Ranking nanobody mutants against an SMc04008-like domain-containing protein

The target is an SMc04008-like domain-containing protein from Pseudomonadota.

Target sequence: MAKLESNIELEAAAFRRLLAHLDERKDAQNIDLMNLAGFCRNCLSKWYKAAGEEQGIEIEYEDARELVYGMPYSEWKEKYQQKATAEQLARFNEKETDSQKAKEGNAE

Starting nanobody, numbered sequentially rather than by an antibody scheme: EVQLVESGGGLVQPGRSLTLSCAASGFISDDTIEGWYRQAPGKQRELVAAIFQDDEMYADSVKGRFTISRDNAKNSIYLQMNSLRPEDTALYYCAAALPGSPRLYWGQGTQVTVSS

Co-folded model of the target and the binder:
């Protein structure tokens, strides 16, 4: 069987589905996403802005955040962003303990 | 790649204050999780304080005495240490978890010694 080739419309539809899913899961905080996967909604916003710039489209960061969050970020922060717990913030340490010890001595 | 450089350590008397600084030689942002760790002789390294966006956490032993802060314009994070005690004596490190990287970046540390 042939591999699927890149399709811009399919990729865009998948991205829109991702944003819709994140919008239904506002309980998943950016700190949770960072701990799980190393990126968050703000990262997606920056990636969208950067992609626009590669195509000669100037996009303000706050406009990119509004697209990703589905509302102005200031509104989302006020309504849905929860204070990160001590446990959430401490997980950054737990990942270092396991991962970095295994990679000690190797520089990139 | 990011390099972190701590400064501000020294020898101080109990009850006094110090401010530690951590300068980053690469871009950091509100998407970065930053923290201060310390390691006393013969003990394991422990998380002292961490910050993500506007949210902070502190180890119980330093709550009310230490404050972490971030200055994105200067690409730096700080640890204000008040009411220092002999048990705060340690090598203090700053660390950062950057978006898109599975590893922590570490500074080389700055010594804080609290003694009469």
């Amino acid at each position: 069987m042939a591999k699927l080739e890149s399709n811009i419309e399919l990729e865009a539809a998948a991205f829109r589905r991702l944003l819709a899913h994140l919008d239904e899961r506002k309980d998943a905080q950016n700190i949770d996403l960072m701990n799980l996967a190393g990126f968050c909604r703000n990262c997606l916003s920056k990636w969208y802005k950067a992609a626009g710039e590669e195509q000669g489209i100037e996009i303000e960061y706050e406009d990119a955040r509004e697209l990703v969050y589905g509302m102005p970020y200031s509104e989302w922060k006020e309504k849905y962003q929860q204070k990160a717990t001590a446990e959430q913030l401490a997980r950054f340490n737990e990942k270092e303990t396991d991962s970095q010890k295994a990679k000690e001595g190797n520089a990139e | 790649e990011v390099q972190l450089v701590e400064s501000g350590g020294g020898l101080v008397q109990p009850g006094r204050s110090l401010t530690l600084s951590c300068a980053a030689s690469g871009f950091i942002s509100d998407d970065t999780i930053e923290g201060w760790y310390r390691q006393a002789p013969g003990k394991q390294r422990e998380l002292v304080a961490a910050i993500f966006q506007d949210d902070e956490m502190y180890a119980d032993s330093v709550k009310g005495r230490f404050t972490i802060s971030r200055d994105n314009a200067k690409n730096s994070i700080y640890l204000q240490m008040n009411s220092l005690r002999p048990e705060d004596t340690a090598l203090y490190y700053c660390a950062a978890a950057l978006p898109g990287s599975p590893r922590l970046y570490w500074g080389q540390g700055t010594q804080v010694t609290v003694s009469s």

Every structure and every change in binding described here is a computed prediction, not a laboratory measurement.

1. Problem: How does E to A at position 34, in CDR1, alter the way the binder recognises the target? Solution: Predicted recognition improves greatly, and this mutant becomes the incumbent, the design that later mutations build on. Either residue only grazes target F92, but binder D31 gains contact with target C40. Removing a larger, charged side chain may let CDR1 settle better.

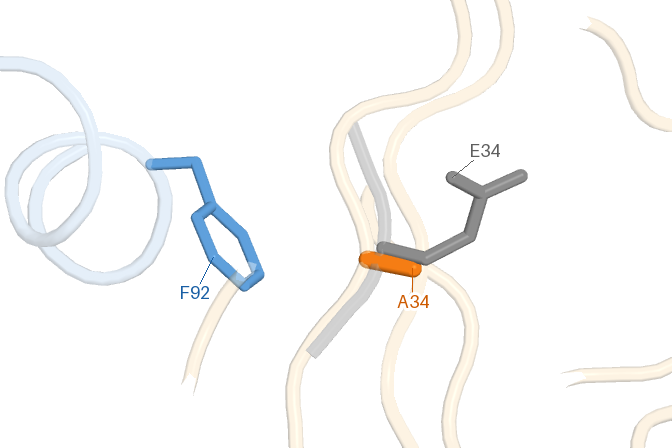
E to A at position 34 near target F92, with the old side chain gray, the new one orange and the target blue. Here and below, any dashes link polar atoms that lie close in one sampled model; the text goes by what most predictions agree on, which may be fewer bonds.

2. Problem: What is your best estimate: does L to D at position 98, in CDR3, strengthen, weaken or preserve binding? Solution: It weakens it greatly, by this estimate, and the incumbent stays. Leucine only brushes target M34 and G38, and aspartate only M34, while binder A50 loses its packing against target L89. Such light contacts explain little; perhaps leucine supports the loop's shape in a way a charged residue cannot.

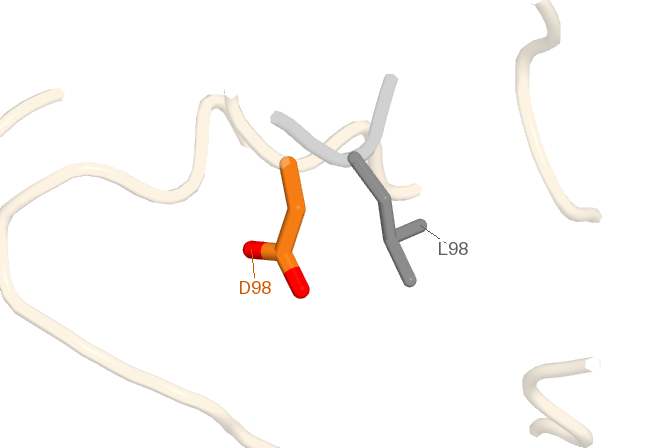
L to D at position 98, with no target residue close enough to be drawn.

3. Problem: Does a mutant with D to R at position 31, P to A at position 99 and G to P at position 100 bind more tightly or more loosely than the incumbent? Solution: Far more loosely, by prediction, so it is dropped. In the incumbent, D31 hydrogen-bonds to target N42 and forms a salt bridge with K46, P99 rests against target M34 and C43, and G100 shares a backbone hydrogen bond with target G38. The mutant cannot be placed reliably. Arginine may repel K46, and proline restricts the backbone and lacks an amide hydrogen, but no single mutation can be blamed.

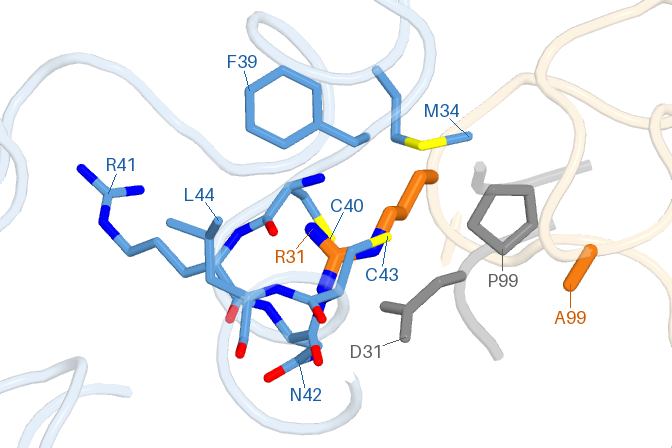
D to R at position 31 and P to A at position 99, laid onto the earlier design's pose near target M34, C40, N42 and C43.

4. Problem: How does D to S at position 55, in CDR2, alter recognition? Solution: Predicted recognition is about the same, and the incumbent stays. Serine keeps the packing and backbone hydrogen bond with target A84 but gives up target K83, salt bridge included. Binder L104 and W106 also lose contact with target E96. The K83 salt bridge thus seems dispensable.

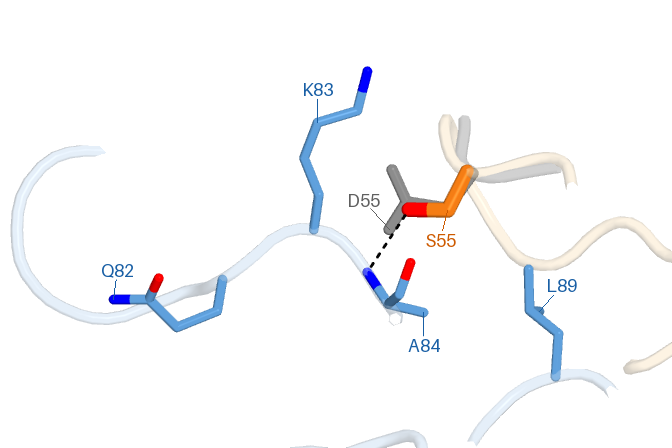
D to S at position 55, beside target Q82, K83, A84 and L89.

5. Problem: Would you expect I to V at position 33, in CDR1, to strengthen, weaken or preserve binding? Solution: It preserves it, by this estimate, and the incumbent keeps isoleucine. Both side chains lie against target I31, M34 and F92. Valine is one carbon smaller but similarly branched and hydrophobic, which apparently satisfies this nonpolar patch.

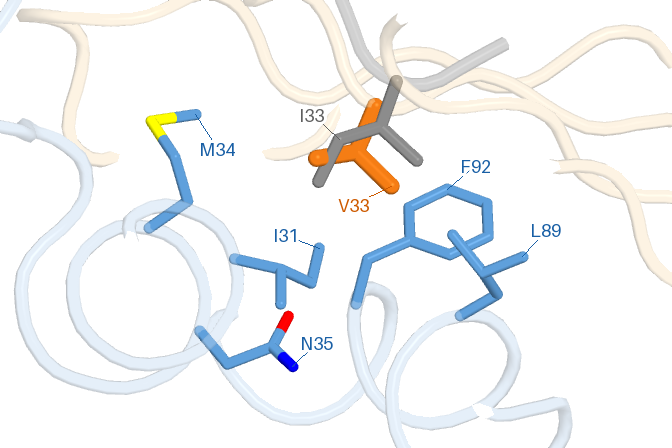
I to V at position 33, among target I31, M34, L89 and F92.

6. Problem: With G to L at position 100, in CDR3, is binding tighter or looser than the incumbent's? Solution: Looser, the prediction says, so glycine stays. The backbone hydrogen bond to target G38 survives and leucine adds contact with target W47, but binder D31 loses target C40. Glycine may allow a backbone shape that is worth more than the added packing.

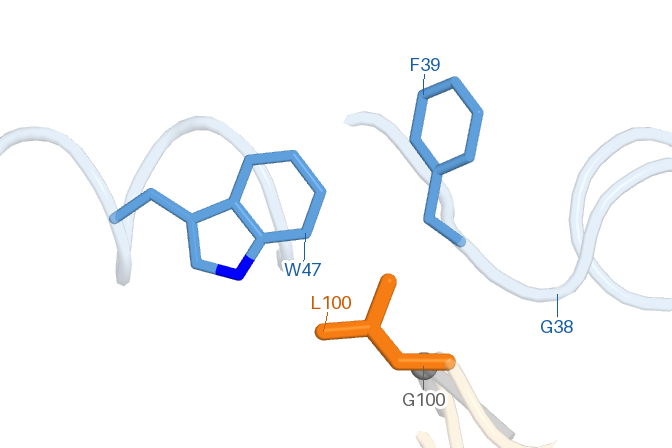
G to L at position 100, with the old binder laid onto the new pose near target G38, F39 and W47.

7. Problem: What does P to D at position 102, in CDR3, do to recognition? Solution: Modelled recognition worsens, and the incumbent stands. Proline just reaches target K95, whereas aspartate finds no lasting partner despite its complementary charge. Binder Q53 also loses its hydrogen bond to target Q81. Proline's value may lie in stiffening the loop.

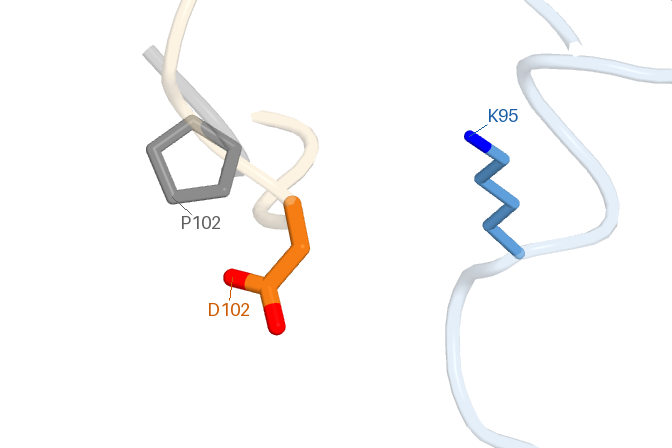
P to D at position 102, near target K95.

8. Problem: Can you estimate whether F to I at position 52, in CDR2, strengthens, weakens or preserves binding? Solution: It weakens it sharply, by this estimate, so phenylalanine stays. The ring lies against target N30, I31 and M34, and with isoleucine no dependable binding pose emerges. Hydrophobicity alone seems insufficient here; the patch probably needs the ring's breadth and reach.

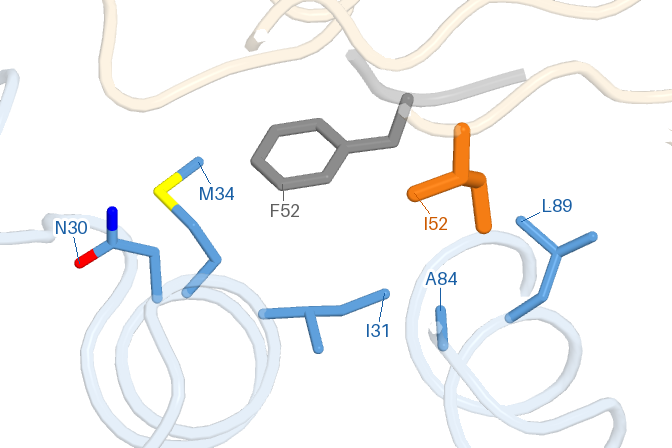
F to I at position 52, facing target N30, I31 and M34.

9. Problem: Does the mutant with Q to F at position 53, in CDR2, hold the target more tightly or more loosely than the incumbent? Solution: More loosely, as computed, and it is set aside. A hydrogen bond to target Q81 is exchanged for packing against target Y73, and binder F52 loses target M34. The new ring cannot replace glutamine's polar bond and may disturb its neighbour.

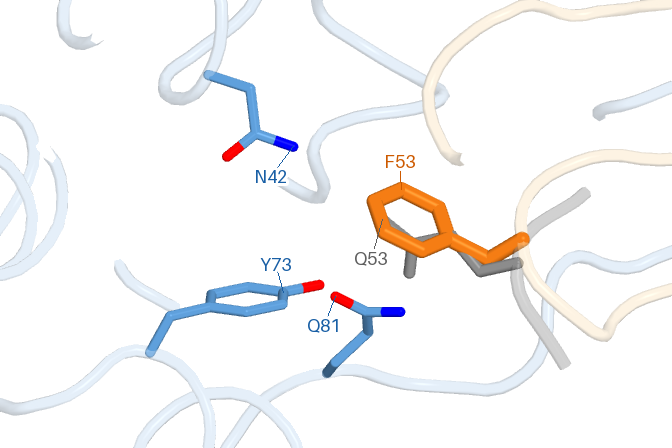
Q to F at position 53, with target N42, Y73 and Q81.

10. Problem: How does A to R at position 97, in CDR3, change recognition? Solution: Predicted recognition improves, giving a new incumbent. Alanine hardly reaches target M34 and K95, while arginine lies against M34 and hydrogen-bonds to the backbone of target F92. Its long nonpolar stem and polar tip plausibly suit both jobs, outweighing the contact that binder I33 loses with target I31.

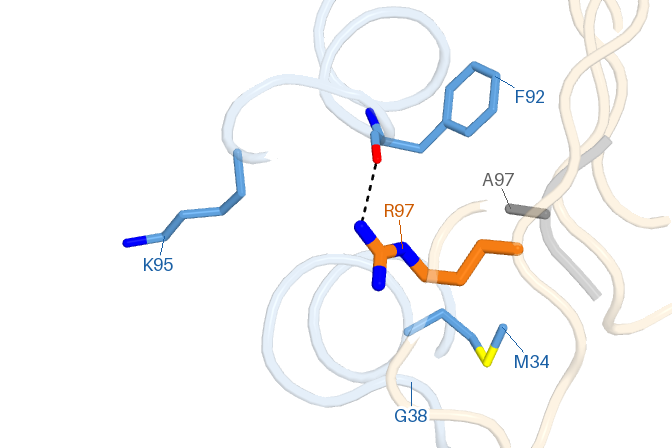
A to R at position 97, among target M34, G38, F92 and K95.

11. Problem: What would you estimate for I to W at position 33: stronger, weaker or preserved binding? Solution: Much weaker, by this estimate, so isoleucine stays. Tryptophan keeps target F92 and trades target M34 for packing and a backbone hydrogen bond with L89. Meanwhile binder Y37 and A95 lose target F92, and binder A50 loses L89. Where valine is tolerated, the bulky indole seems to crowd out its neighbours.

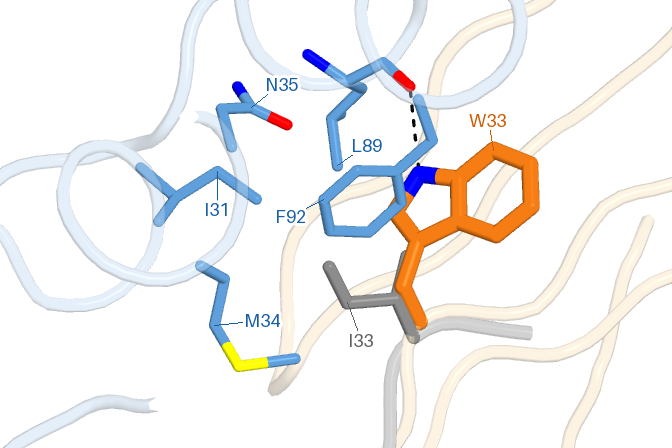
I to W at position 33, among target I31, M34, L89 and F92.

12. Problem: Is binding tighter or looser than the incumbent's with A to Y at position 34? Solution: Far looser in the prediction, unfortunately, and alanine stays. Tyrosine, like alanine, merely skims target F92. Binder R97 gains contact with F92, but binder A50 loses target L89. As with glutamate, the larger side chain may shift the surrounding residues while adding little itself.

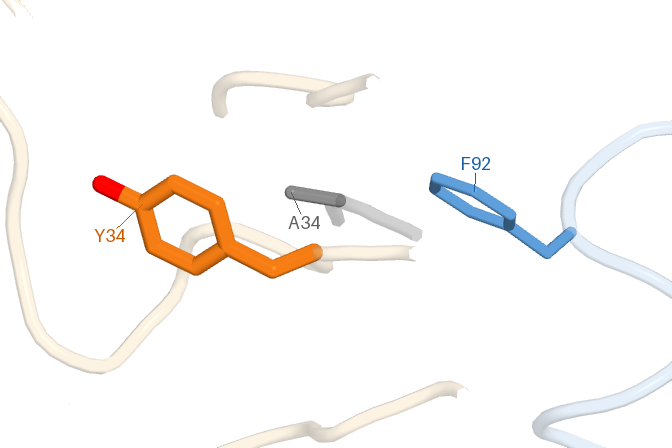
A to Y at position 34, near target F92.

13. Problem: How do S to G at position 29, D to N at position 54 and R to T at position 97 together alter recognition? Solution: Predicted recognition worsens greatly, and the incumbent stands. Position 29 loses its hydrogen bond to target K46, position 54 loses its salt bridge with target K77, and T97 only brushes target M34 and F92. Binder D30 now engages target N42 and K46, but binder D31 loses target C40 and its hydrogen bond to N42, and binder P99 loses M34. The cost cannot be assigned to any one mutation.

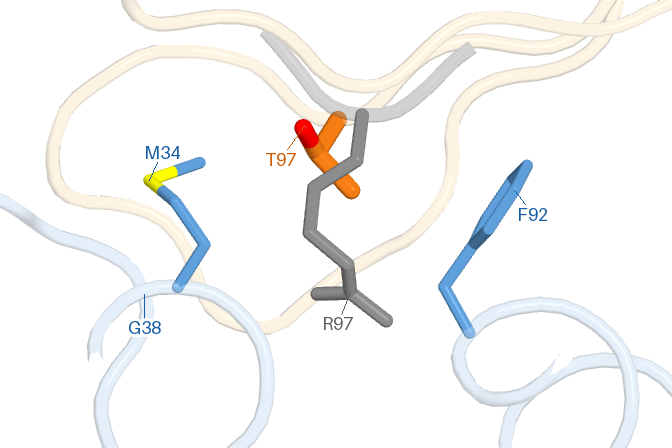
R to T at position 97, with target M34, G38 and F92.

14. Problem: In your estimation, does D to G at position 55 strengthen, weaken or preserve binding? Solution: It preserves predicted binding, and the incumbent stays. Glycine gives up the salt bridge with target K83 and the hydrogen bond to A84, leaving only faint contact. Binder I33 regains target I31 and binder A50 meets target F92, though binder D31 loses target C40. These gains may offset the losses.

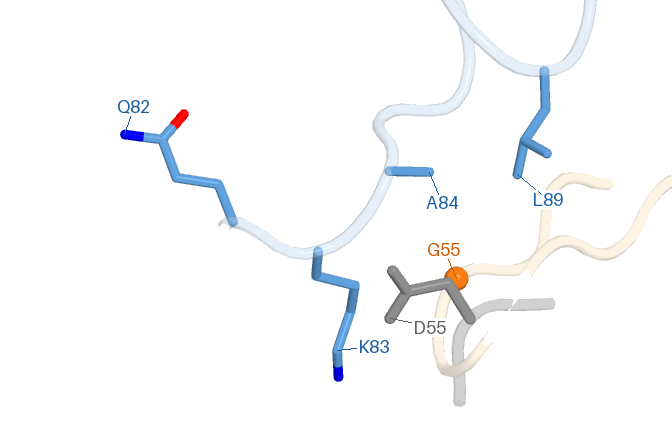
D to G at position 55, beside target Q82, K83, A84 and L89.

15. Problem: Would you kindly say whether D to E at position 55 gives tighter or looser binding than the incumbent's? Solution: Looser, as modelled, so aspartate stays. Glutamate still lies against target K83 and A84 but makes neither the salt bridge nor the hydrogen bond, and binder F52 loses target M34. Since serine and glycine are tolerated, the extra length is the likely problem.

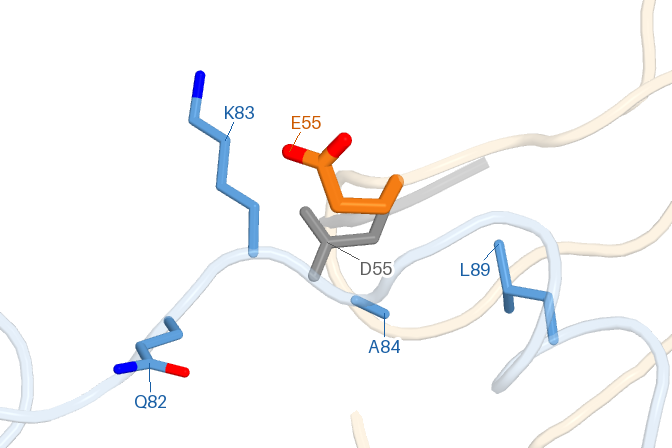
D to E at position 55, beside target Q82, K83, A84 and L89.

16. Problem: How do S to D at position 29, S to F at position 101 and L to V at position 104 alter recognition? Solution: Predicted recognition improves, and all three pass into the new incumbent. D29 forms a salt bridge with target K46 where serine made a hydrogen bond. F101, like serine, only grazes target G38, and V104 keeps target F92 while releasing N93 and E96. The charge pairing is a plausible contributor, but no mutant isolates it.

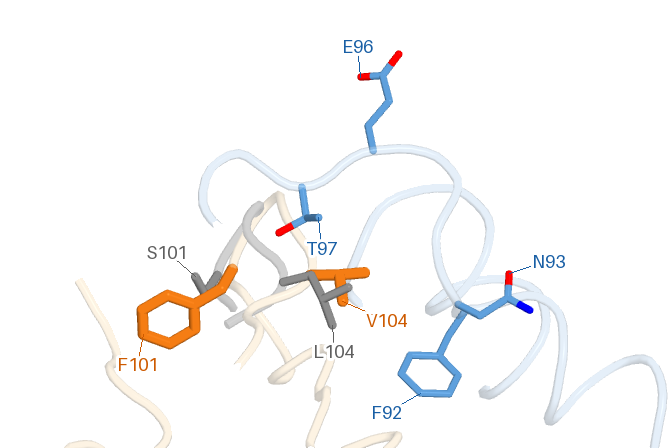
L to V at position 104 and S to F at position 101, with target F92, N93, E96 and T97.

17. Problem: What is your estimate for A to W at position 34: is binding strengthened, weakened or preserved? Solution: Weakened, by this estimate, and alanine stays. Contact with target F92 remains marginal, while binder I33 gains target I31 and binder F52 gains target L89. These contacts do not explain the decline, though it agrees with alanine's advantage over glutamate and tyrosine.

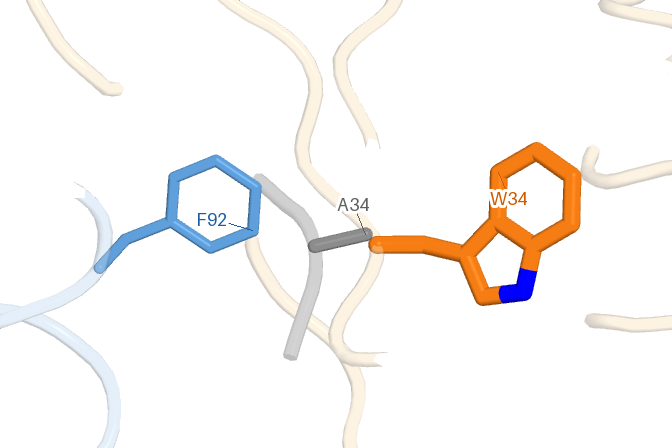
A to W at position 34, near target F92.

18. Problem: Does the mutant with M to S at position 57, in CDR2, bind more tightly or more loosely than the incumbent? Solution: Neither; it is predicted to bind about as well, and methionine stays. Serine still meets target A86 and L89, suggesting that a long hydrophobic side chain is unnecessary here.

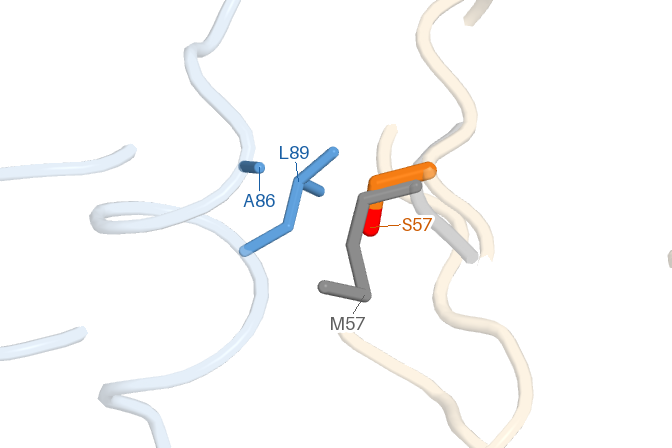
M to S at position 57, beside target A86 and L89.

The best design overall is mutant 16, which has a confidently predicted interface and ranks far above the start. It carries S to D at position 29, E to A at position 34, A to R at position 97, S to F at position 101 and L to V at position 104.

Final sequence: EVQLVESGGGLVQPGRSLTLSCAASGFIDDDTIAGWYRQAPGKQRELVAAIFQDDEMYADSVKGRFTISRDNAKNSIYLQMNSLRPEDTALYYCAARLPGFPRVYWGQGTQVTVSS

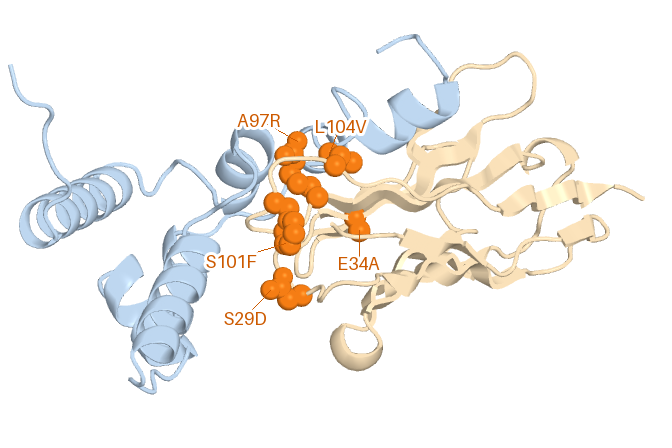
The final complex, with the target pale blue, the binder pale orange and the side chains that differ from the start as orange spheres.

What does this target want from a binder? The predictions favor close nonpolar packing on target I31, M34, L89 and F92, supplied chiefly by binder I33, Y37, A50, F52, A95, P99 and V104. On the binder, they prefer an aromatic ring at 52, a modest branched side chain at 33, alanine at 34 and arginine's reach at 97. Around this core, they favor acidic residues at 29 and 31 facing target K46, although neither is tested alone, and glutamine at 53 for target Q81. Binder position 55 accepts aspartate, serine or glycine, and 57 accepts methionine or serine.

The predictions argue against tryptophan at 33, larger residues at 34, isoleucine at 52, phenylalanine at 53 and glutamate at 55. They also favor keeping binder L98, G100 and P102, which probably shape CDR3. A new contact is best judged alongside whatever the rest of the interface gives up for it.